The target was a DUF7426 family protein from Brachybacterium massiliense: MKDLSAFAADTLDINLGRGRKVSIDPPSAADGAKLAALVTLGAAVATNDVNDGVNAIAQNLLKDLDTEGLHRLAVGDAYDTMLEQGWPGKDVETVCTYATYYWTFGEDTADQILESREKGPRGKLRRRGRN

The starting binder was a nanobody, numbered here sequentially rather than by an antibody scheme: QVQLQESGGGLVQAGGSLRLSCTVSGRLTSISAIGWFRQAAGKGREFVAAMNWSDGTTYHTDSVKGRFTISKDSAKNTMYLQMNSLKPEDTAVYYCAHLYVLFGELLPQVVANWGQGTQVTVSS

Backbone model:
């Protein structure tokens, strides 16, 4: 029997400070595929490559989603923890964005995405993210 | 499918004002936005303004910021575009559209449905 336990997916553990901590389980294969599709759609929008085919796929993905469904896709049951503890909406969005890129591309890309969003006109970080 | 019906277009003198309405029927979700695009003769449709239906966050293109105001009457399921200080270059067919917001970002290229359009003509 081949032992692959060293390569099994682990939780994503996040600390925002001020007592705001969560552990996010790896998504199922089905949910991971939906997250990858959302990231692909975001890339197509960012590069102005949304044709009729991309738009039709986007409609099928998005037509029945609401904010709760989108958040649960990104962070699973950790969303319930965030709601029960009364997290600010901005903190919920930050973690959902990070988790989405983390599960699709890994830590380095997720760090870079979060850093680039905070360098825009909307916000600041206390320190720069890592390369 | 969300249905969209525009009204309020017409002819107006430069410097004047006009208010467009978009009545929405059907099911919106909390990631829905309703917005306005316009299409001048010989050009493609361009984004004008939108509002996240659930939280009221607004988005505007730079050329209309400060002149156009988007608002909602939730009791009537109606979105309004108040257009002030109109210029001849605002002349276009204006379309209401169903859009999406993902992770705080409007996706103006992803349009679920369009209204029929209403003509706005600004004479000099």
């Amino acid at each position: 029997m081949k032992d692959l336990s060293a390569f099994a997916a682990d939780t994503l553990d996040i600390n925002l400070g001020r007592g705001r901590k969560v552990s996010i389980d790896p998504p199922s294969a089905a949910d991971g595929a939906k997250l990858a599709a959302l990231v692909t759609l975001g890339a197509a929008v960012a590069t102005n490559d949304v044709n009729d085919g991309v738009n039709a796929i986007a409609q099928n993905l998005l037509k029945d989603l609401d904010t709760e469904g989108l958040h649960r896709l990104a962070v699973g049951d950790a969303y319930d923890t965030m709601l029960e503890q009364g997290w600010p909406g901005k903190d919920v969005e930050t973690v959902c964005t990070y988790a989405t890129y983390y599960w699709t591309f890994g830590e380095d890309t997720a760090d870079q995405i979060l850093e680039s969003r905070e360098k825009g006109p909307r916000g600041k970080l206390r320190r720069r993210g890592r390369n | 499918q969300v249905q969209l019906q525009e009204s309020g277009g017409g002819l107006v003198q430069a410097g004047g004002s006009l208010r467009l309405s978009c009545t929405v029927s059907g099911r919106l979700t909390s990631i829905s936005a309703i917005g306005w695009f316009r299409q001048a003769a010989g050009k493609g449709r361009e984004f004008v303004a939108a509002m996240n239906w659930s939280d009221g966050t607004t988005y505007h293109t730079d050329s209309v910021k400060g002149r156009f105001t988007i608002s909602k009457d939730s009791a009537k399921n109606t979105m309004y575009l108040q257009m002030n200080s109109l210029k001849p270059e605002d002349t276009a067919v204006y379309y209401c559209a169903h859009l999406y917001v993902l992770f705080g970002e409007l996706l103006p290229q992803v349009v679920a449905n369009w209204g029929q359009g209403t003509q706005v003509t600004v004479s000099s």

The site combined hydrophobic helical surface, including target L41, V45, L62 and L70, with loops around N48 and L65. The binder's CDR1 lay against target residues L65 to T67, while CDR3 covered the helices and reached the N48 loop. All structures and effects on binding were computed, not measured.

## Round 1: F103G+A112T

In CDR3, F103 rested on target L70 and C96, and A112 grazed target Q59. With F103G+A112T, predicted binding was essentially unchanged, and the parent sequence was kept. Glycine made no lasting contact, but T112 packed against target Q59 and binder I31 reached target L70. These gains may have offset the missing ring.

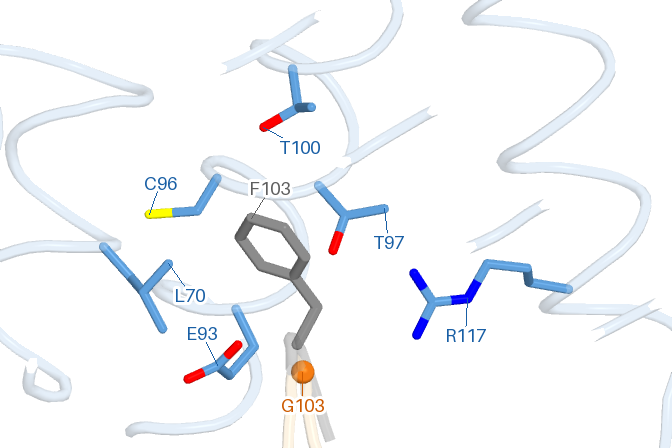
Binder F103G near target L70, C96 and T100, with the old side chain gray, the new residue orange and the target residues blue. Dashes in these pictures mark polar contacts in a single prediction; the text goes by what most predictions agree on, which may be fewer bonds.

## Round 2: S30D+E105Q

Binder S30 hydrogen-bonded to the side chain and backbone of target T67, whereas E105 in CDR3 had no steady partner. S30D+E105Q improved predicted binding and became the parent sequence. D30 still bonded to T67 and also packed against it, while Q105 brushed target G42, V45 and A46. The backbone bond from binder V111 moved from target N55 to Q59. A closer fit at T67 or the removal of a negative charge beside nonpolar surface could explain the gain.

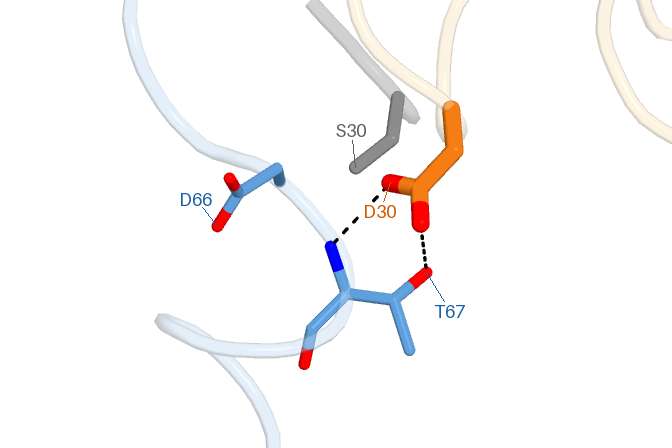
Binder S30D beside target D66 and T67.

## Round 3: Y100I

The ring of Y100, in CDR3, lay on target L62. Y100I reduced predicted binding and was dropped. Isoleucine still touched L62, but the binder shifted, separating its V110 from target A58 and its V111 from target Q59. A branched side chain apparently seated the loop differently from a flat ring.

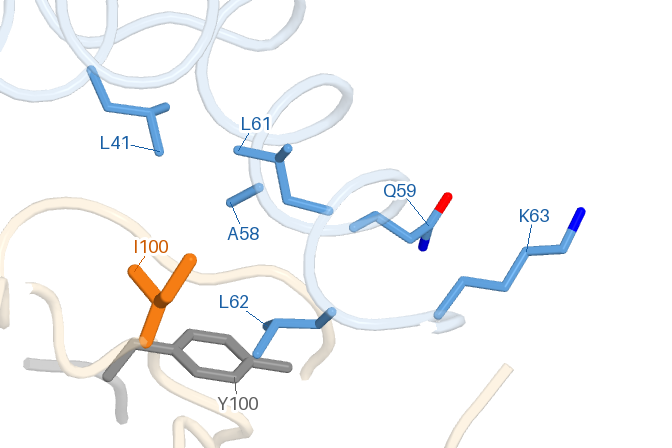
Binder Y100I among target A58, Q59 and L62.

## Round 4: F103S+V111T

Binder F103 contacted target L70, and the backbone of binder V111 bonded to target Q59. Predicted binding was greatly reduced by F103S+V111T, so the parent sequence stood. The variant could not be placed reliably, leaving no contacts to interpret. Loss of hydrophobic character is a plausible cause, though neither change can be singled out.

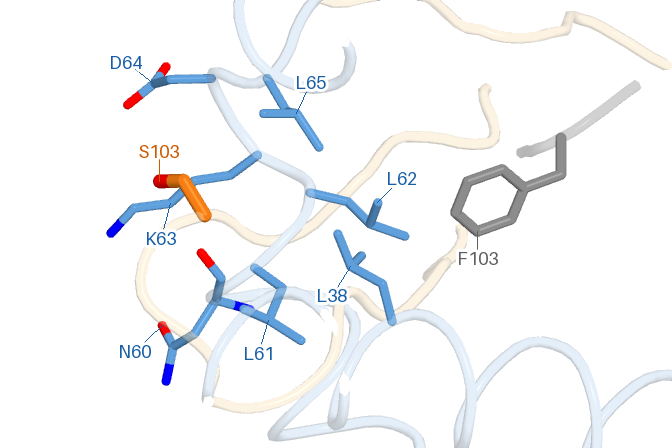
Binder F103S, laid onto the parent's pose, with target L38, L62 and L65.

## Round 5: P108D

P108 in CDR3 only skimmed target V45. With P108D, predicted binding improved, and the change was carried forward. Aspartate touched V45 just as lightly, and the gains appeared elsewhere: binder R27 formed a salt bridge with target D64, and binder F103 and Q109 packed against target V39 and N48, respectively. Replacing the rigid proline may have let the loop settle better.

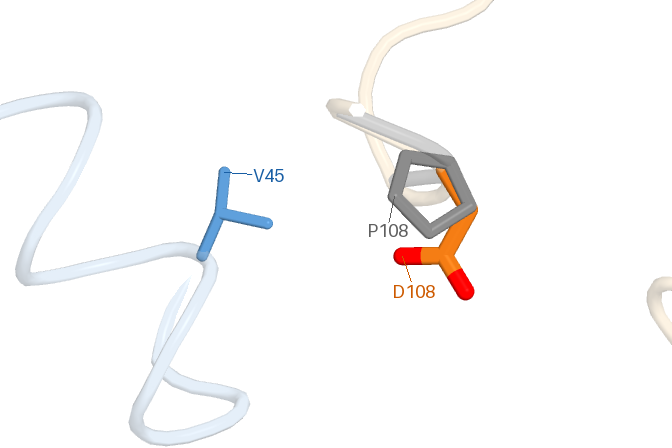
Binder P108D next to target V45.

## Round 6: Y100V+V111Q

Binder Y100 sat on target L62, while V111 held target Q59 through its backbone. Y100V+V111Q sharply reduced predicted binding and was discarded. No dependable binding mode emerged. Losing the ring may have contributed, given round 3, but the glutamine's share was unknown.

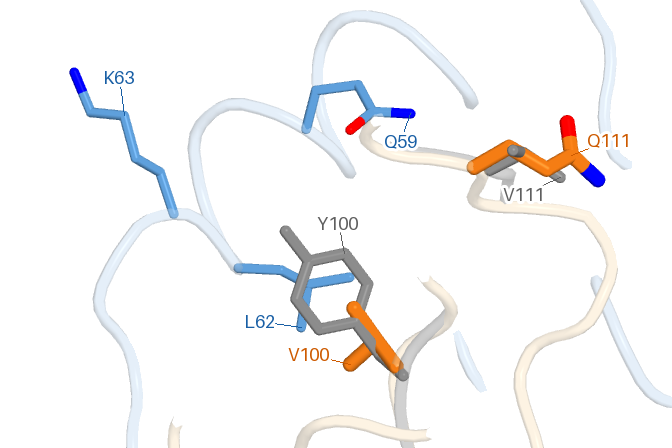
Binder Y100V+V111Q, laid onto the parent's pose, with target Q59, L62 and K63.

## Round 7: Y100F+L102Y

Binder Y100 and L102 leaned on target L62 and L38, respectively. Predicted binding was reduced with Y100F+L102Y, which was not kept. Both positions retained their partners, with F100 adding target K63 and Y102 adding target L70, but binder F103 lost target L38 and V39. The larger residue at 102 may have crowded its neighbor, although the missing hydroxyl at 100 could also have mattered.

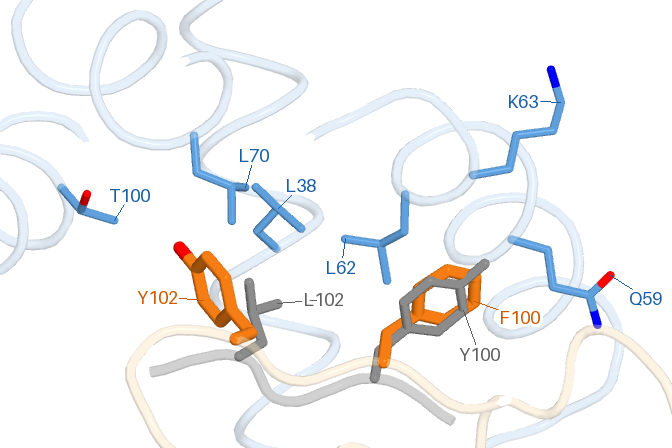
Binder Y100F+L102Y with target L38, L62, K63 and L70.

## Round 8: D30S+Q105R

Binder D30 both bonded to and packed against target T67, and Q105 now rested on target A46. D30S+Q105R reduced predicted binding, leaving the parent sequence in place. Serine preserved the hydrogen bonds but not the packing, and R105 found no stable partner. Binder T29 also lost target D64. Either loop could have been responsible.

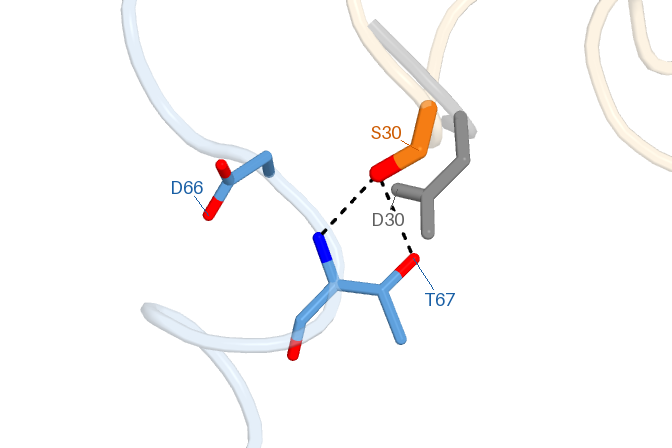
Binder D30S beside target D66 and T67.

## Round 9: Y100V

Y100V alone replaced the binder ring that covered target L62. Predicted binding was greatly reduced, and tyrosine stayed. Valine reached L62, but in a shifted pose where binder F103 left target L38, V110 left target A58, and Q109 lost its bond to the target V50 backbone. This change alone could account for round 6, and it suggested that position 100 helped to orient the rest of CDR3.

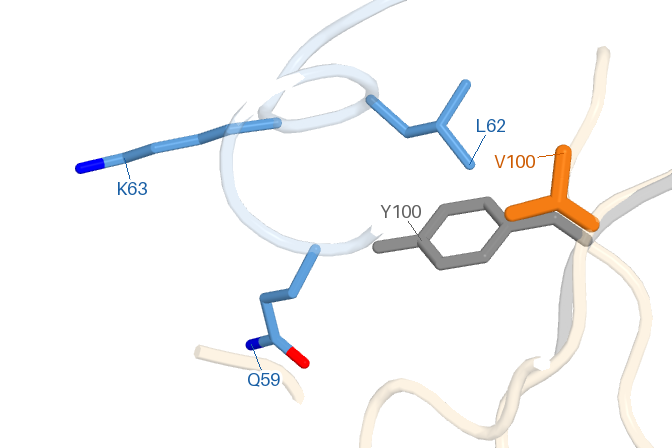
Binder Y100V with target Q59, L62 and K63.

## Round 10: Y100L

Y100L put leucine in place of the same tyrosine over target L62. It too strongly reduced predicted binding and was dropped. The L62 contact survived, but the binder adopted a different pose. Taken with isoleucine and valine, this implied that hydrophobicity alone was insufficient here.

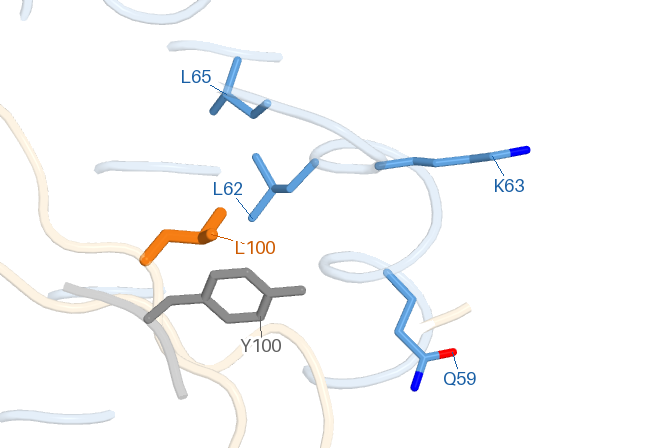
Binder Y100L with target Q59, L62, K63 and L65.

## Round 11: L107F

L107 in CDR3 nestled against target L41 and V45. L107F left predicted binding about unchanged, so leucine remained. Phenylalanine kept those partners and added target G42, while binder L102 lost target L38 and F103 lost target T100. The helix seemed to accommodate a larger hydrophobe, with gains and losses balancing.

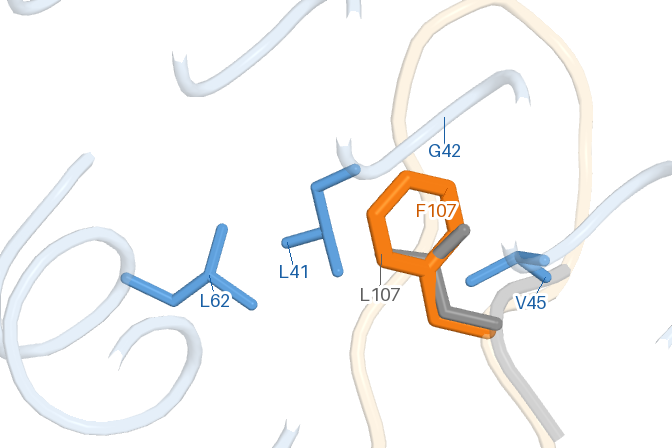
Binder L107F against target L41, G42 and V45.

## Round 12: I31T+D108P

In CDR1, I31 packed against target L65 and D66, while binder D108 grazed target V45. I31T+D108P greatly reduced predicted binding and was set aside. T31 kept D66 and bonded to the L65 backbone, but the pose shifted, binder T29 lost its packing on target D64 and L65, and binder D30 approached the like-charged D66. That repulsion and the return of proline may both have hurt.

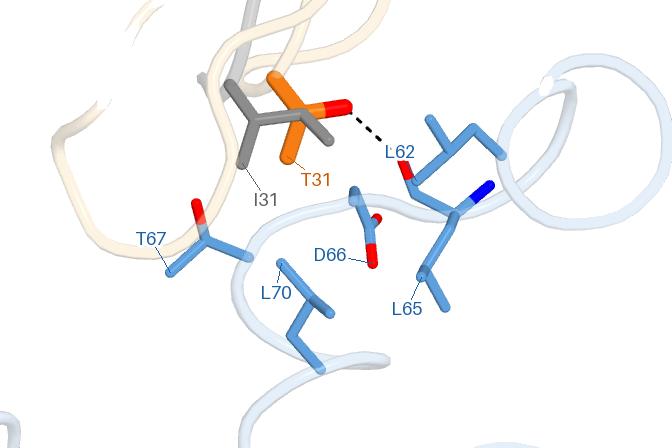
Binder I31T among target L62, L65, D66 and T67.

## Round 13: Q105S+Q109L

Binder Q105 touched target A46, and Q109 hydrogen-bonded to target N48 and the backbones of V45 and V50. Predicted binding was sharply reduced with Q105S+Q109L, and neither change was kept. In a different pose, S105 had no steady contact and L109 merely brushed target L41, G42 and V45. Leucine cannot reproduce an amide's hydrogen bonds, which is a likely cause, though it was not tested alone.

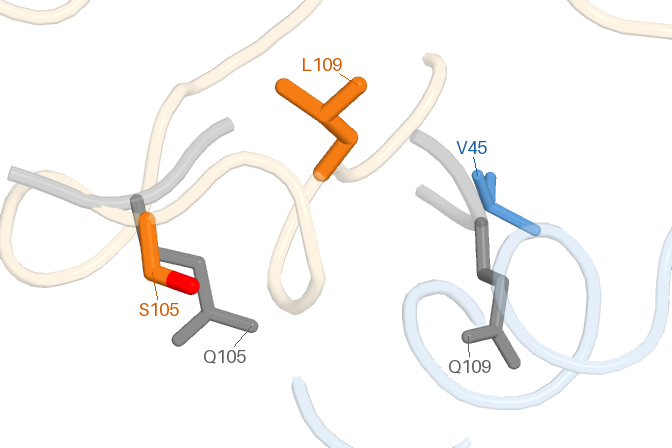
Binder Q105S+Q109L near target V45, with the parent laid onto the variant's pose.

## Round 14: Y100H+Q105R

Binder Y100 lay on target L62, and Q105 on target A46. Y100H+Q105R improved predicted binding and became the parent sequence. Histidine held L62, R105 spanned target V45 and A46, and binder L107 also reached L62, although the salt bridge from binder R27 to target D64 disappeared. A smaller flat ring may have made room for L107, while arginine's long stem could cover more helix. Neither change was isolated, and arginine had made no such contacts in round 8.

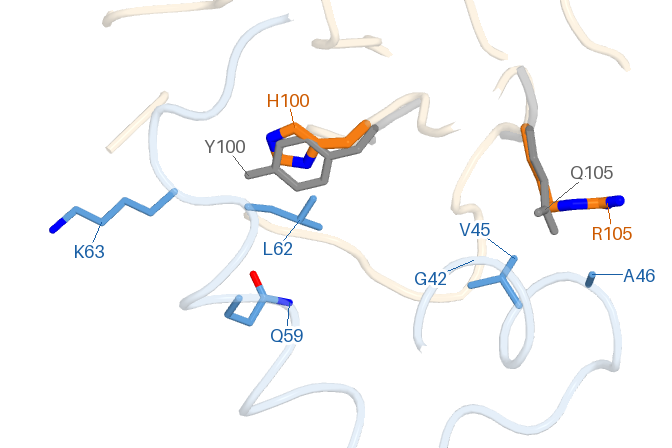
Binder Y100H+Q105R with target V45, A46, Q59 and L62.

## Round 15: D30S+A112P

Binder D30 engaged target T67, while A112 lightly touched target Q59. With D30S+A112P, predicted binding was reduced, and the parent sequence stood. Proline packed on Q59, and serine again kept the hydrogen bonds to T67 without the packing. The parallel with round 8 suggested a preference for aspartate, though proline may also have strained CDR3.

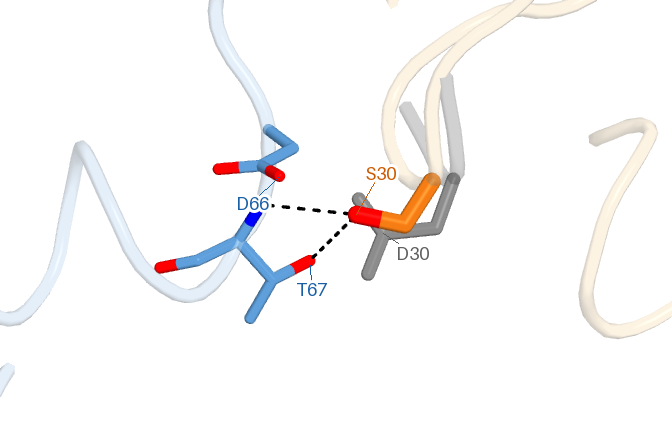
Binder D30S with target D66 and T67.

## Round 16: D30L+H100S

Binder D30 bonded to target T67, and H100 covered target L62. D30L+H100S greatly reduced predicted binding and was not retained. The binder's placement was too uncertain to assign contacts. Removing a hydrogen-bonding side chain and a ring together may have loosened both loops.

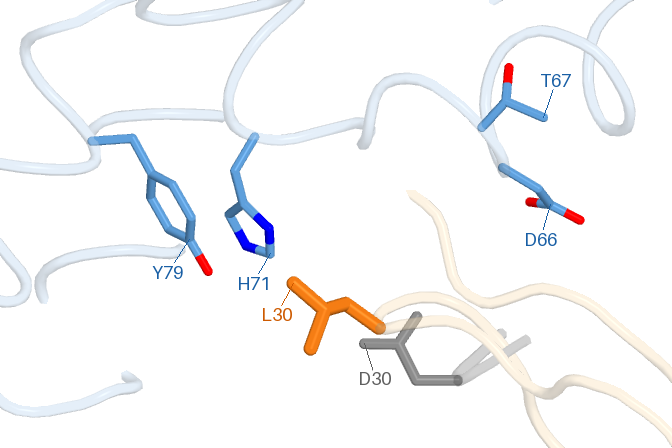
Binder D30L with target D66, T67, H71 and Y79.

## The resulting design

The best design carried S30D+Y100H+E105R+P108D, with predicted binding greatly improved over the start: QVQLQESGGGLVQAGGSLRLSCTVSGRLTDISAIGWFRQAAGKGREFVAAMNWSDGTTYHTDSVKGRFTISKDSAKNTMYLQMNSLKPEDTAVYYCAHLHVLFGRLLDQVVANWGQGTQVTVSS

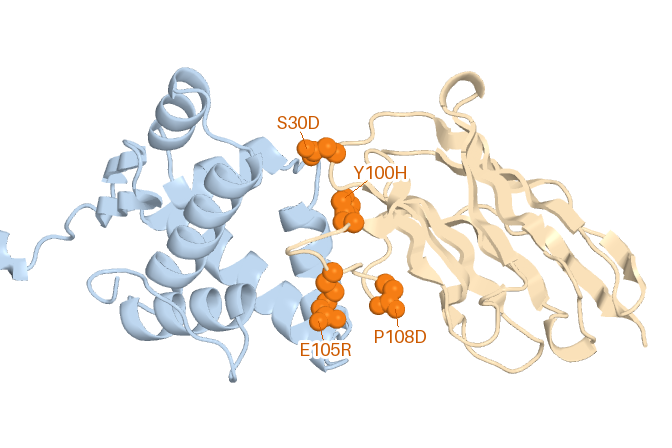
The final complex, with the target pale blue, the binder pale orange and the side chains that differ from the start as orange spheres.

The predictions favored a binder that covered the target's hydrophobic helices and hydrogen-bonded to the flanking loops. In CDR1, that meant T29 and I31 against target L65 and D66, and aspartate at 30 against target T67. In CDR3, it meant a flat, polar ring at 100 over target L62, hydrophobic side chains at 102, 103, 107 and 110, and a long side chain at 105 along target V45 and A46. Binder Q109 supplied an amide for the target's N48 loop, and the V111 backbone held target Q59.

The clearest things to avoid were branched aliphatic residues at binder position 100 and proline in place of aspartate at 108. Paired changes also argued, less directly, against serine or leucine at 30, threonine at 31, tyrosine at 102, leucine at 109 and polar replacements at 103 and 111.